# An antibody Fv on a HARE-type helix-turn-helix domain

The surface covered by this antibody runs from the target's N-terminal segment, across an arginine-bearing helix and the loop after it, to a pair of strands. The target is an HTH HARE-type domain-containing protein from Paenibacillus. Every structure and outcome described here is computed, and none comes from an experiment.

Target sequence: MTKVTQTQAVIEAMKQKGGYATLKELYVDVRQVEGVEWKTKTPDATIRRIVQNQKYFFKIRAGLWGLNEMKDSLPLEVIENNESNK

Starting Fv: VH: EVQLLESGGGVVQPGGSLRLSCAASGFTFDEYSMNWVRQAPGRGLEWVSAINHDGDSTYYADSVKGRFTISRDNSKNTLYLQMNSLRAEDTAVYYCAKDKYGREDSDSDMQFGYWGQGTLVTVSS VL: DIVMTQSPLSLPVTPGEPASISCRSSQSLEEDPDIQLLDWYLQKPGQSPQLLIYLADNRDSGVPDRFSGSGSGTDFTLKISRVEAEDVGVYYCMQEYNGSSTFGQGTRLEIK

Residues are numbered sequentially along each chain. Light-chain CDR-L1 lies against target residues Thr5 to Thr7 and the helix carrying Arg49 and Ile50, while CDR-L2 follows the loop at target Gln54. Heavy-chain CDR-H3 reaches from target Gln52 to Lys59 and Trp65 on the strands. Each step mutates the running best, initially the starting design, and is compared with it.

## The light framework and CDR-H3

Step 1 introduces light p.Tyr54Gln, and the modelled interface deteriorates. This framework tyrosine rests against target Gln52 and hydrogen-bonds to target Gln54, whereas glutamine only grazes Gln52. The pose shifts, and heavy Asp105 loses target Lys59, Ala62 and Gly63. The broad ring probably provides support that a flexible amide cannot.

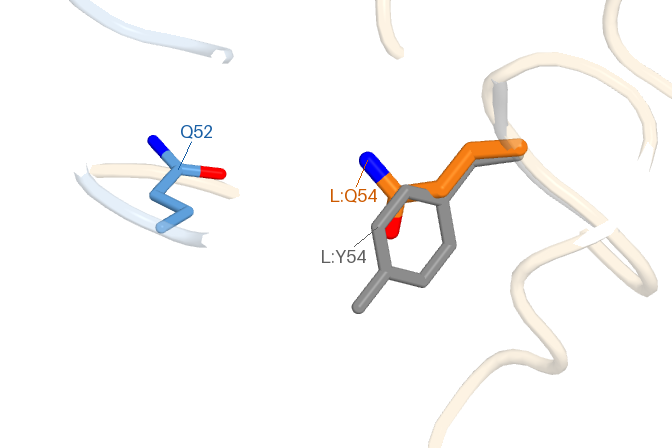
Light p.Tyr54Gln beside target Gln52, with the old binder overlaid on the new pose, the old side chain gray, the new one orange and target residues blue. Throughout, dashed lines are the polar contacts of just the one model drawn; the text goes by what most predictions agree on, which may be fewer bonds.

In step 2, heavy p.Glu104Tyr comes out behind in the prediction. The glutamate lies against target Ala62, but the tyrosine meets target Lys24 instead. The pose again moves, and heavy Asp105 gives up the same partners. The ring may draw CDR-H3 away from its original seat.

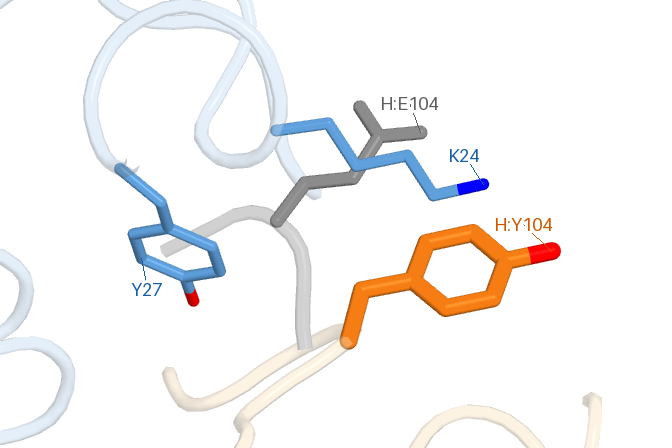
Heavy p.Glu104Tyr near target Lys24 and Tyr27, with the old binder overlaid on the new pose.

## CDR-L1 against the helix

Step 3 pairs light p.Ile35Val with light p.Tyr54Asp, giving a much poorer predicted binder. Light Ile35 normally nestles against target Arg49 and Ile50, and the variant cannot be placed reliably. Both mutations remove packing surface, but their effects cannot be separated.

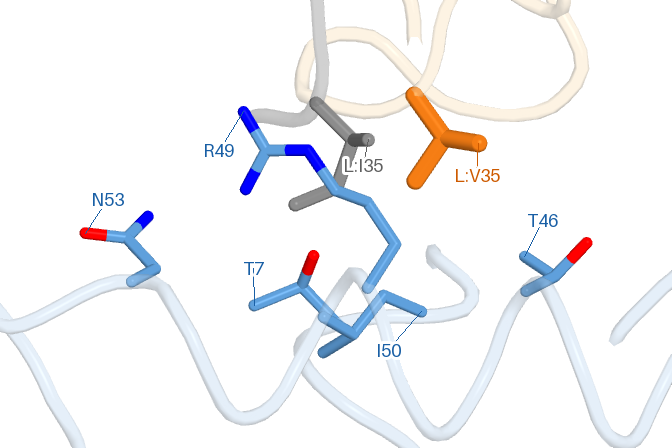
Light p.Ile35Val among target Thr46, Arg49 and Ile50.

Step 4 combines light p.Asp32Thr, p.Ile35Trp and p.Glu96Gln and is strongly disfavored by the calculation. No dependable binding mode emerges. Light Asp32 had hydrogen-bonded to target Gln6 and Thr7, and light Glu96 had brushed target Arg49. Lost negative charge or crowding by the tryptophan could be responsible.

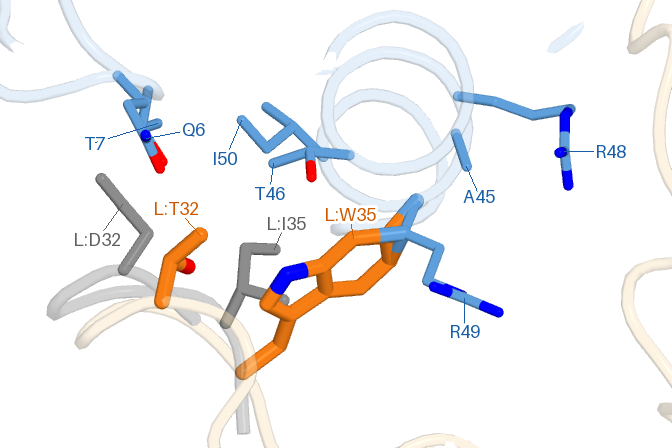
Light p.Ile35Trp and p.Asp32Thr near target Gln6, Thr7, Arg49 and Ile50.

With light p.Ile35Glu alone, in step 5, predicted binding is sharply reduced. The pose becomes uncertain. An acid might seem a natural partner for target Arg49, but the isoleucine also covers target Ile50. The site appears to need nonpolar packing, and a carboxylate would be costly to bury there.

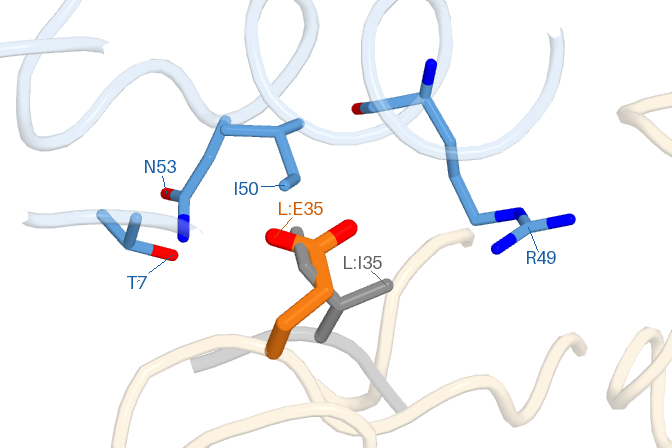
Light p.Ile35Glu beside target Arg49 and Ile50.

## Around target Gln52 and the adjoining loop

Step 6 makes heavy p.Asp54Phe and p.Tyr101Phe, leaving predicted binding essentially unchanged. Heavy position 54, in CDR-H2, has no lasting contact in either form. Heavy Phe101 lies against target Gln52 and Trp65 as the tyrosine does, suggesting that the hydroxyl is dispensable. Heavy Asp105 loses the same partners as in steps 1 and 2, so that loss alone need not be harmful. The running best stays as it is.

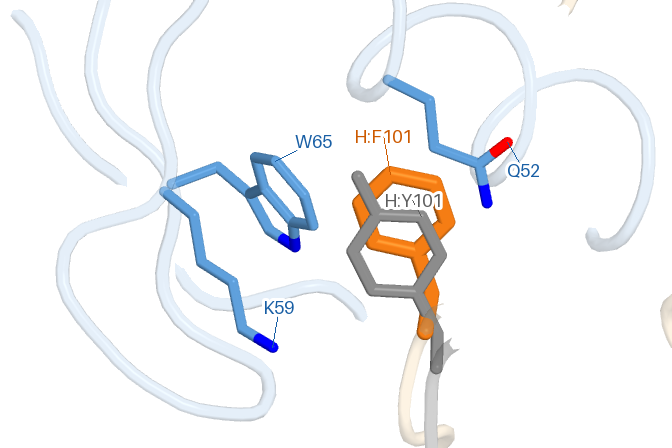
Heavy p.Tyr101Phe with target Gln52, Lys59 and Trp65.

In step 7, heavy p.Asp105Glu and p.Gln111Asn, together with light p.Ser61Glu, fall far behind in the prediction. No convincing complex is found. Heavy Asp105 had formed a salt bridge with target Lys59 and hydrogen bonds with Trp65 and the Gly63 backbone; heavy Gln111 had bonded to target Gln52. Both replacements keep the chemistry but change its reach, which may matter for such directional bonds. Light Ser61 had no regular partner.

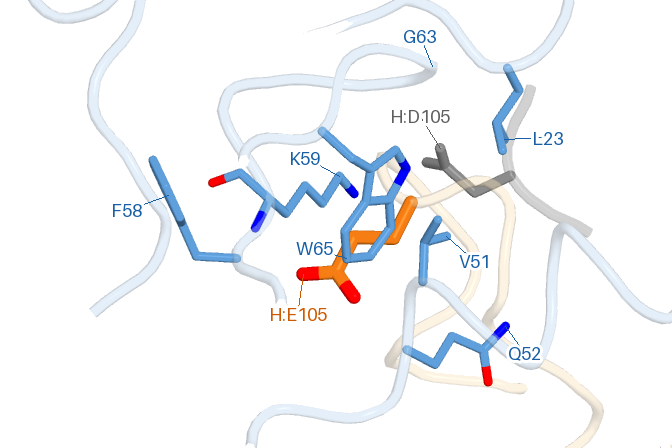
Heavy p.Asp105Glu overlaid on the earlier pose, near target Lys59, Gly63 and Trp65.

Step 8 tests heavy p.Gln111Ser by itself, and the modelled interface deteriorates severely. The Fv no longer has a well-defined position. Serine is probably too short to reproduce the hydrogen bond to target Gln52, an explanation that also fits the asparagine of step 7.

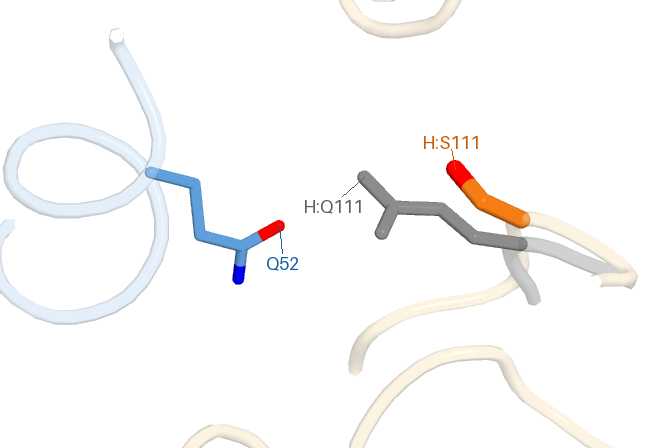
Heavy p.Gln111Ser near target Gln52.

Heavy p.Tyr101Phe joins light p.Asn58Ile in step 9, and the pair is heavily disfavored by the calculation. The pose is unresolved. Light Asn58 had hydrogen-bonded to the backbone of target Gln54, which an isoleucine side chain cannot do. Since the phenylalanine is tolerated in step 6, the isoleucine is the likelier cause, though it is not tested alone.

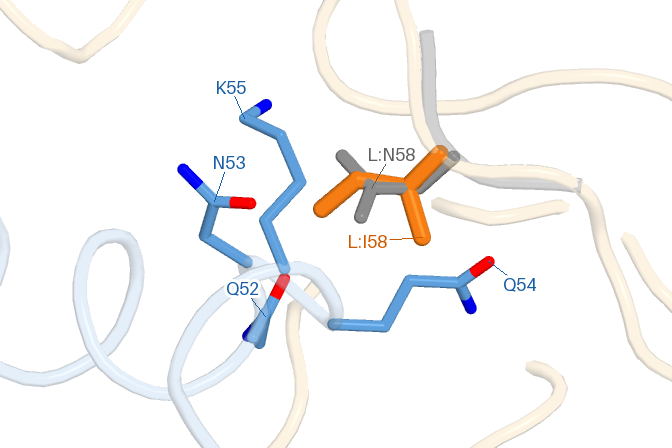
Light p.Asn58Ile overlaid on the earlier pose, beside target Asn53, Gln54 and Lys55.

## The acidic residues of the binding loops

Step 10, heavy p.Glu104Lys with light p.Arg59Ser, yields a poorer predicted binder. The lysine still meets target Ala62, and the serine keeps the main-chain hydrogen bond to target Gln54, so the contacts do not explain the decline. Reversing a charge in the loop that faces target Lys59 is one possible cost.

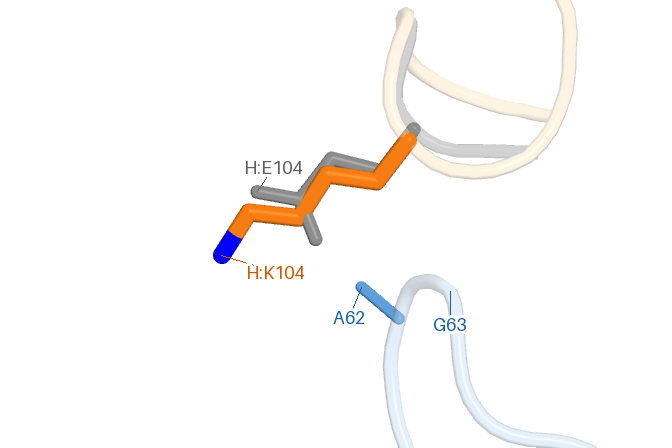
Heavy p.Glu104Lys beside target Ala62 and Gly63.

For step 11, heavy p.Glu104Gly and p.Asp105Thr accompany light p.Glu96Asp, and predicted binding is greatly reduced. No reliable arrangement remains to inspect. The heavy mutations remove neighboring carboxylates, including the partner of target Lys59, and glycine may loosen the loop. The light mutation also shortens an acid near target Arg49.

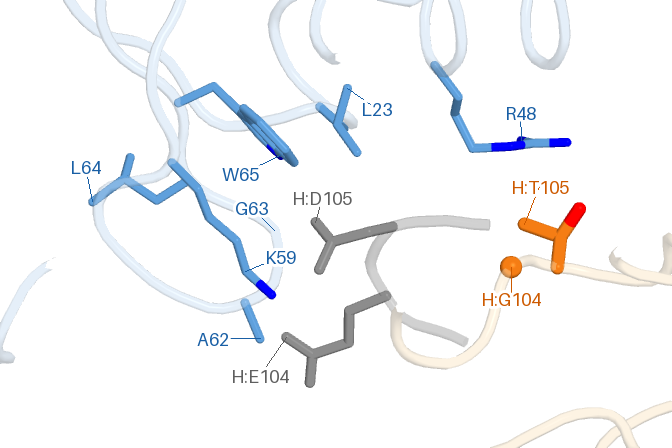
Heavy p.Asp105Thr and p.Glu104Gly overlaid on the earlier pose, near target Lys59, Ala62, Gly63 and Trp65.

Step 12 brings heavy p.Ser106Asp and light p.Asp34Pro, which come out far behind in the prediction. The docking is uncertain. Heavy Ser106 had only skimmed target Arg48, while light Asp34 had touched target Thr7 and bonded through its backbone to Asn53. Proline lacks an amide hydrogen and restricts the backbone, so it may disturb CDR-L1, although either mutation could contribute.

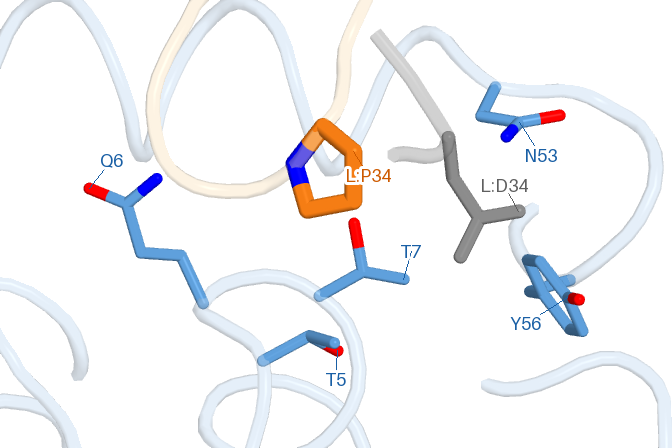
Light p.Asp34Pro overlaid on the earlier pose, near target Thr7, Asn53 and Tyr56.

With heavy p.Asp105Pro and light p.Glu96Asp in step 13, the modelled interface deteriorates drastically. Again the Fv cannot be positioned with confidence. Proline offers none of the aspartate's polar bonds to target Lys59, Gly63 and Trp65. Every replacement of heavy Asp105 so far accompanies a large decline, but always alongside other mutations.

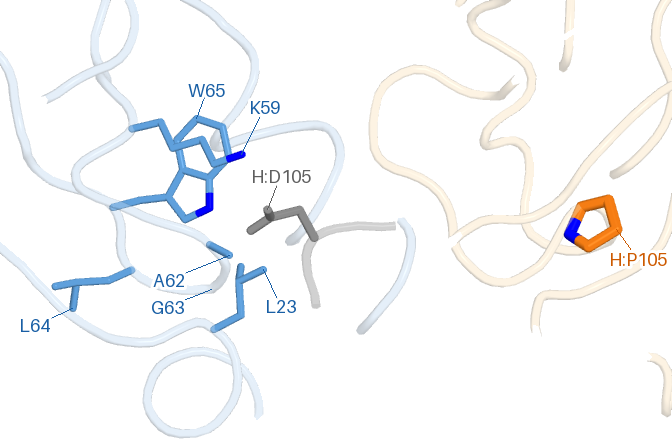
Heavy p.Asp105Pro overlaid on the earlier pose, near target Lys59, Gly63 and Trp65.

## The strand face and the N-terminal segment

Step 14 introduces heavy p.Tyr101Trp, and predicted binding is improved. Tryptophan keeps the packing against target Gln52 and Trp65, extends it to Lys59 and adds a hydrogen bond to Gln52. The backbone of heavy Asp105 also bonds to target Gln52. The larger ring seems to fill this site better, outweighing some lost CDR-L1 hydrogen bonds to target Gln6 and Thr7. This variant becomes the running best.

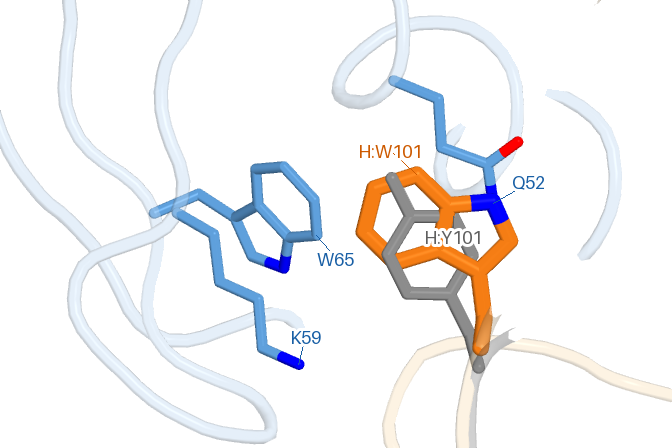
Heavy p.Tyr101Trp with target Gln52, Lys59 and Trp65.

In step 15, heavy p.Arg103Lys with light p.Asp32Ser is favored by the calculation. Heavy position 103 has no persistent contact before or after. The serine hydrogen-bonds to target Gln6 but gives up the aspartate's bond to Thr7, whose backbone light Asp34 now engages. Light Tyr54 loses its bond to target Gln54. These exchanges do not clearly explain the gain, and both mutations are carried forward.

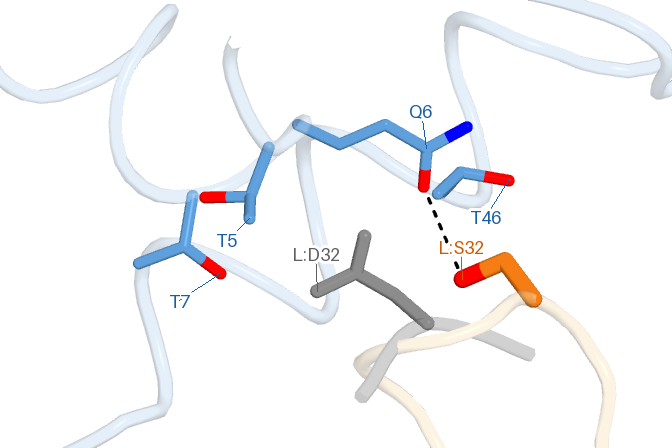
Light p.Asp32Ser near target Thr5, Gln6 and Thr7.

Step 16 combines heavy p.Gly102Glu with light p.Ser32Asp and p.Asp57Ser to give a better predicted binder. Where glycine had no steady partner, heavy Glu102 forms a salt bridge with target Lys59 and lies against Ala62. The restored light Asp32 bonds to the backbone of target Gln6 and Thr7, while light position 57 stays out of regular contact. Heavy Asp109 also switches its salt bridge from target Arg49 to Arg48. The added acids plausibly help, although neither is isolated, and all three mutations enter the running best.

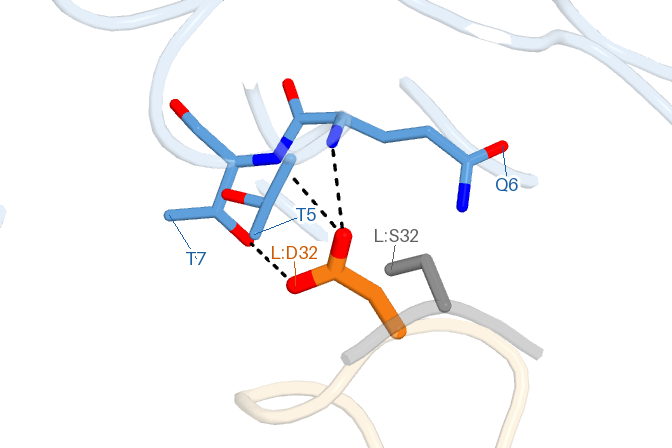
Light p.Ser32Asp beside target Thr5, Gln6 and Thr7, with the old binder overlaid on the new pose.

## The flanks of the central helix

Step 17 repeats light p.Tyr54Gln in this background, where it comes out far behind in the prediction. Glutamine again scarcely reaches target Gln52 and makes no bond to target Gln54. Heavy Asp105 also loses its backbone bond to target Gln52. Together with step 1, this suggests that the tyrosine helps seat both chains around that residue.

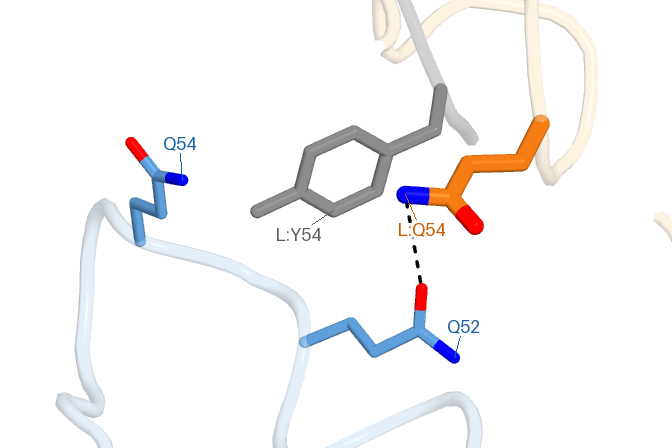
Light p.Tyr54Gln near target Gln52 and Gln54.

Step 18 makes heavy p.Trp101Thr with light p.Asp32Asn and p.Ile35Tyr, and predicted binding is steeply reduced. Threonine loses the tryptophan's hold on target Gln52, Lys59 and Trp65. The asparagine bonds to target Gln6 but lacks the aspartate's backbone partners, while the tyrosine still lies against target Arg49 and Ile50. Loss of the aromatic ring at heavy 101 is a plausible cause, but it cannot be separated from the others.

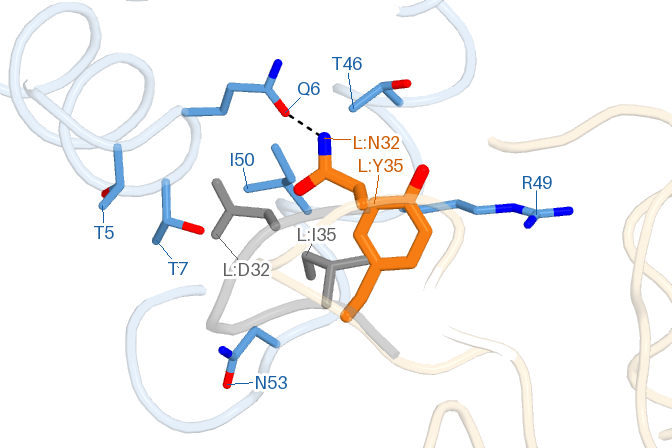
Light p.Asp32Asn and p.Ile35Tyr near target Gln6, Thr7, Arg49 and Ile50.

## What the target asks of a binder

The best design overall is that of step 16, a far better predicted binder than the start, with a confidently modelled interface. It carries heavy p.Tyr101Trp, p.Gly102Glu and p.Arg103Lys, and light p.Asp57Ser.

Final Fv: VH: EVQLLESGGGVVQPGGSLRLSCAASGFTFDEYSMNWVRQAPGRGLEWVSAINHDGDSTYYADSVKGRFTISRDNSKNTLYLQMNSLRAEDTAVYYCAKDKWEKEDSDSDMQFGYWGQGTLVTVSS VL: DIVMTQSPLSLPVTPGEPASISCRSSQSLEEDPDIQLLDWYLQKPGQSPQLLIYLASNRDSGVPDRFSGSGSGTDFTLKISRVEAEDVGVYYCMQEYNGSSTFGQGTRLEIK

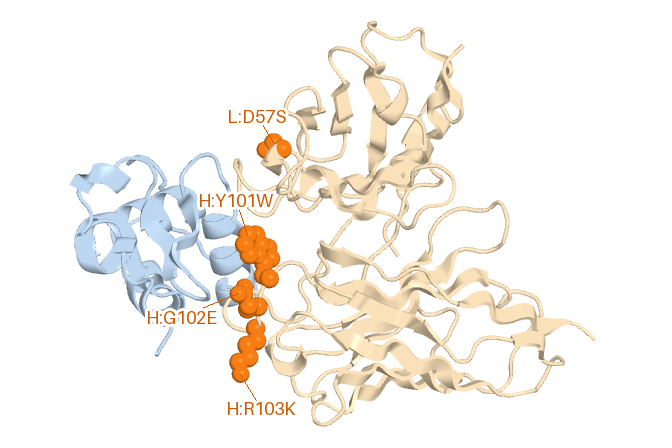
The final complex, with the target pale blue, the binder pale orange and side chains that differ from the start shown as orange spheres.

On the strand face, the predictions favor an aromatic residue at heavy 101, preferably tryptophan, against target Gln52, Lys59 and Trp65. Acids surround it, with heavy Glu102 and Asp105 pairing with target Lys59 and heavy Glu104 lying on the adjacent loop. Target Gln52 is best served by the ring of light Tyr54 and the long amide of heavy Gln111.

At the helix, the favored arrangement places nonpolar light Ile35 against target Arg49 and Ile50, with light Glu31 and Glu96 pairing with Arg49 and heavy Asp109 with Arg48. Small polar residues suit the edges: aspartate or serine at light 32 for the target's N-terminal segment, and light Asn58 for the backbone of target Gln54.

The clearest predicted penalties come from putting an acid at light 35, shortening heavy Gln111, losing the ring at light 54 or adding one at heavy 104. On the weaker evidence of combined mutations, the predictions also argue against replacing heavy Asp105 or light Asn58, shrinking heavy 101 to a small residue, and placing proline at light 34.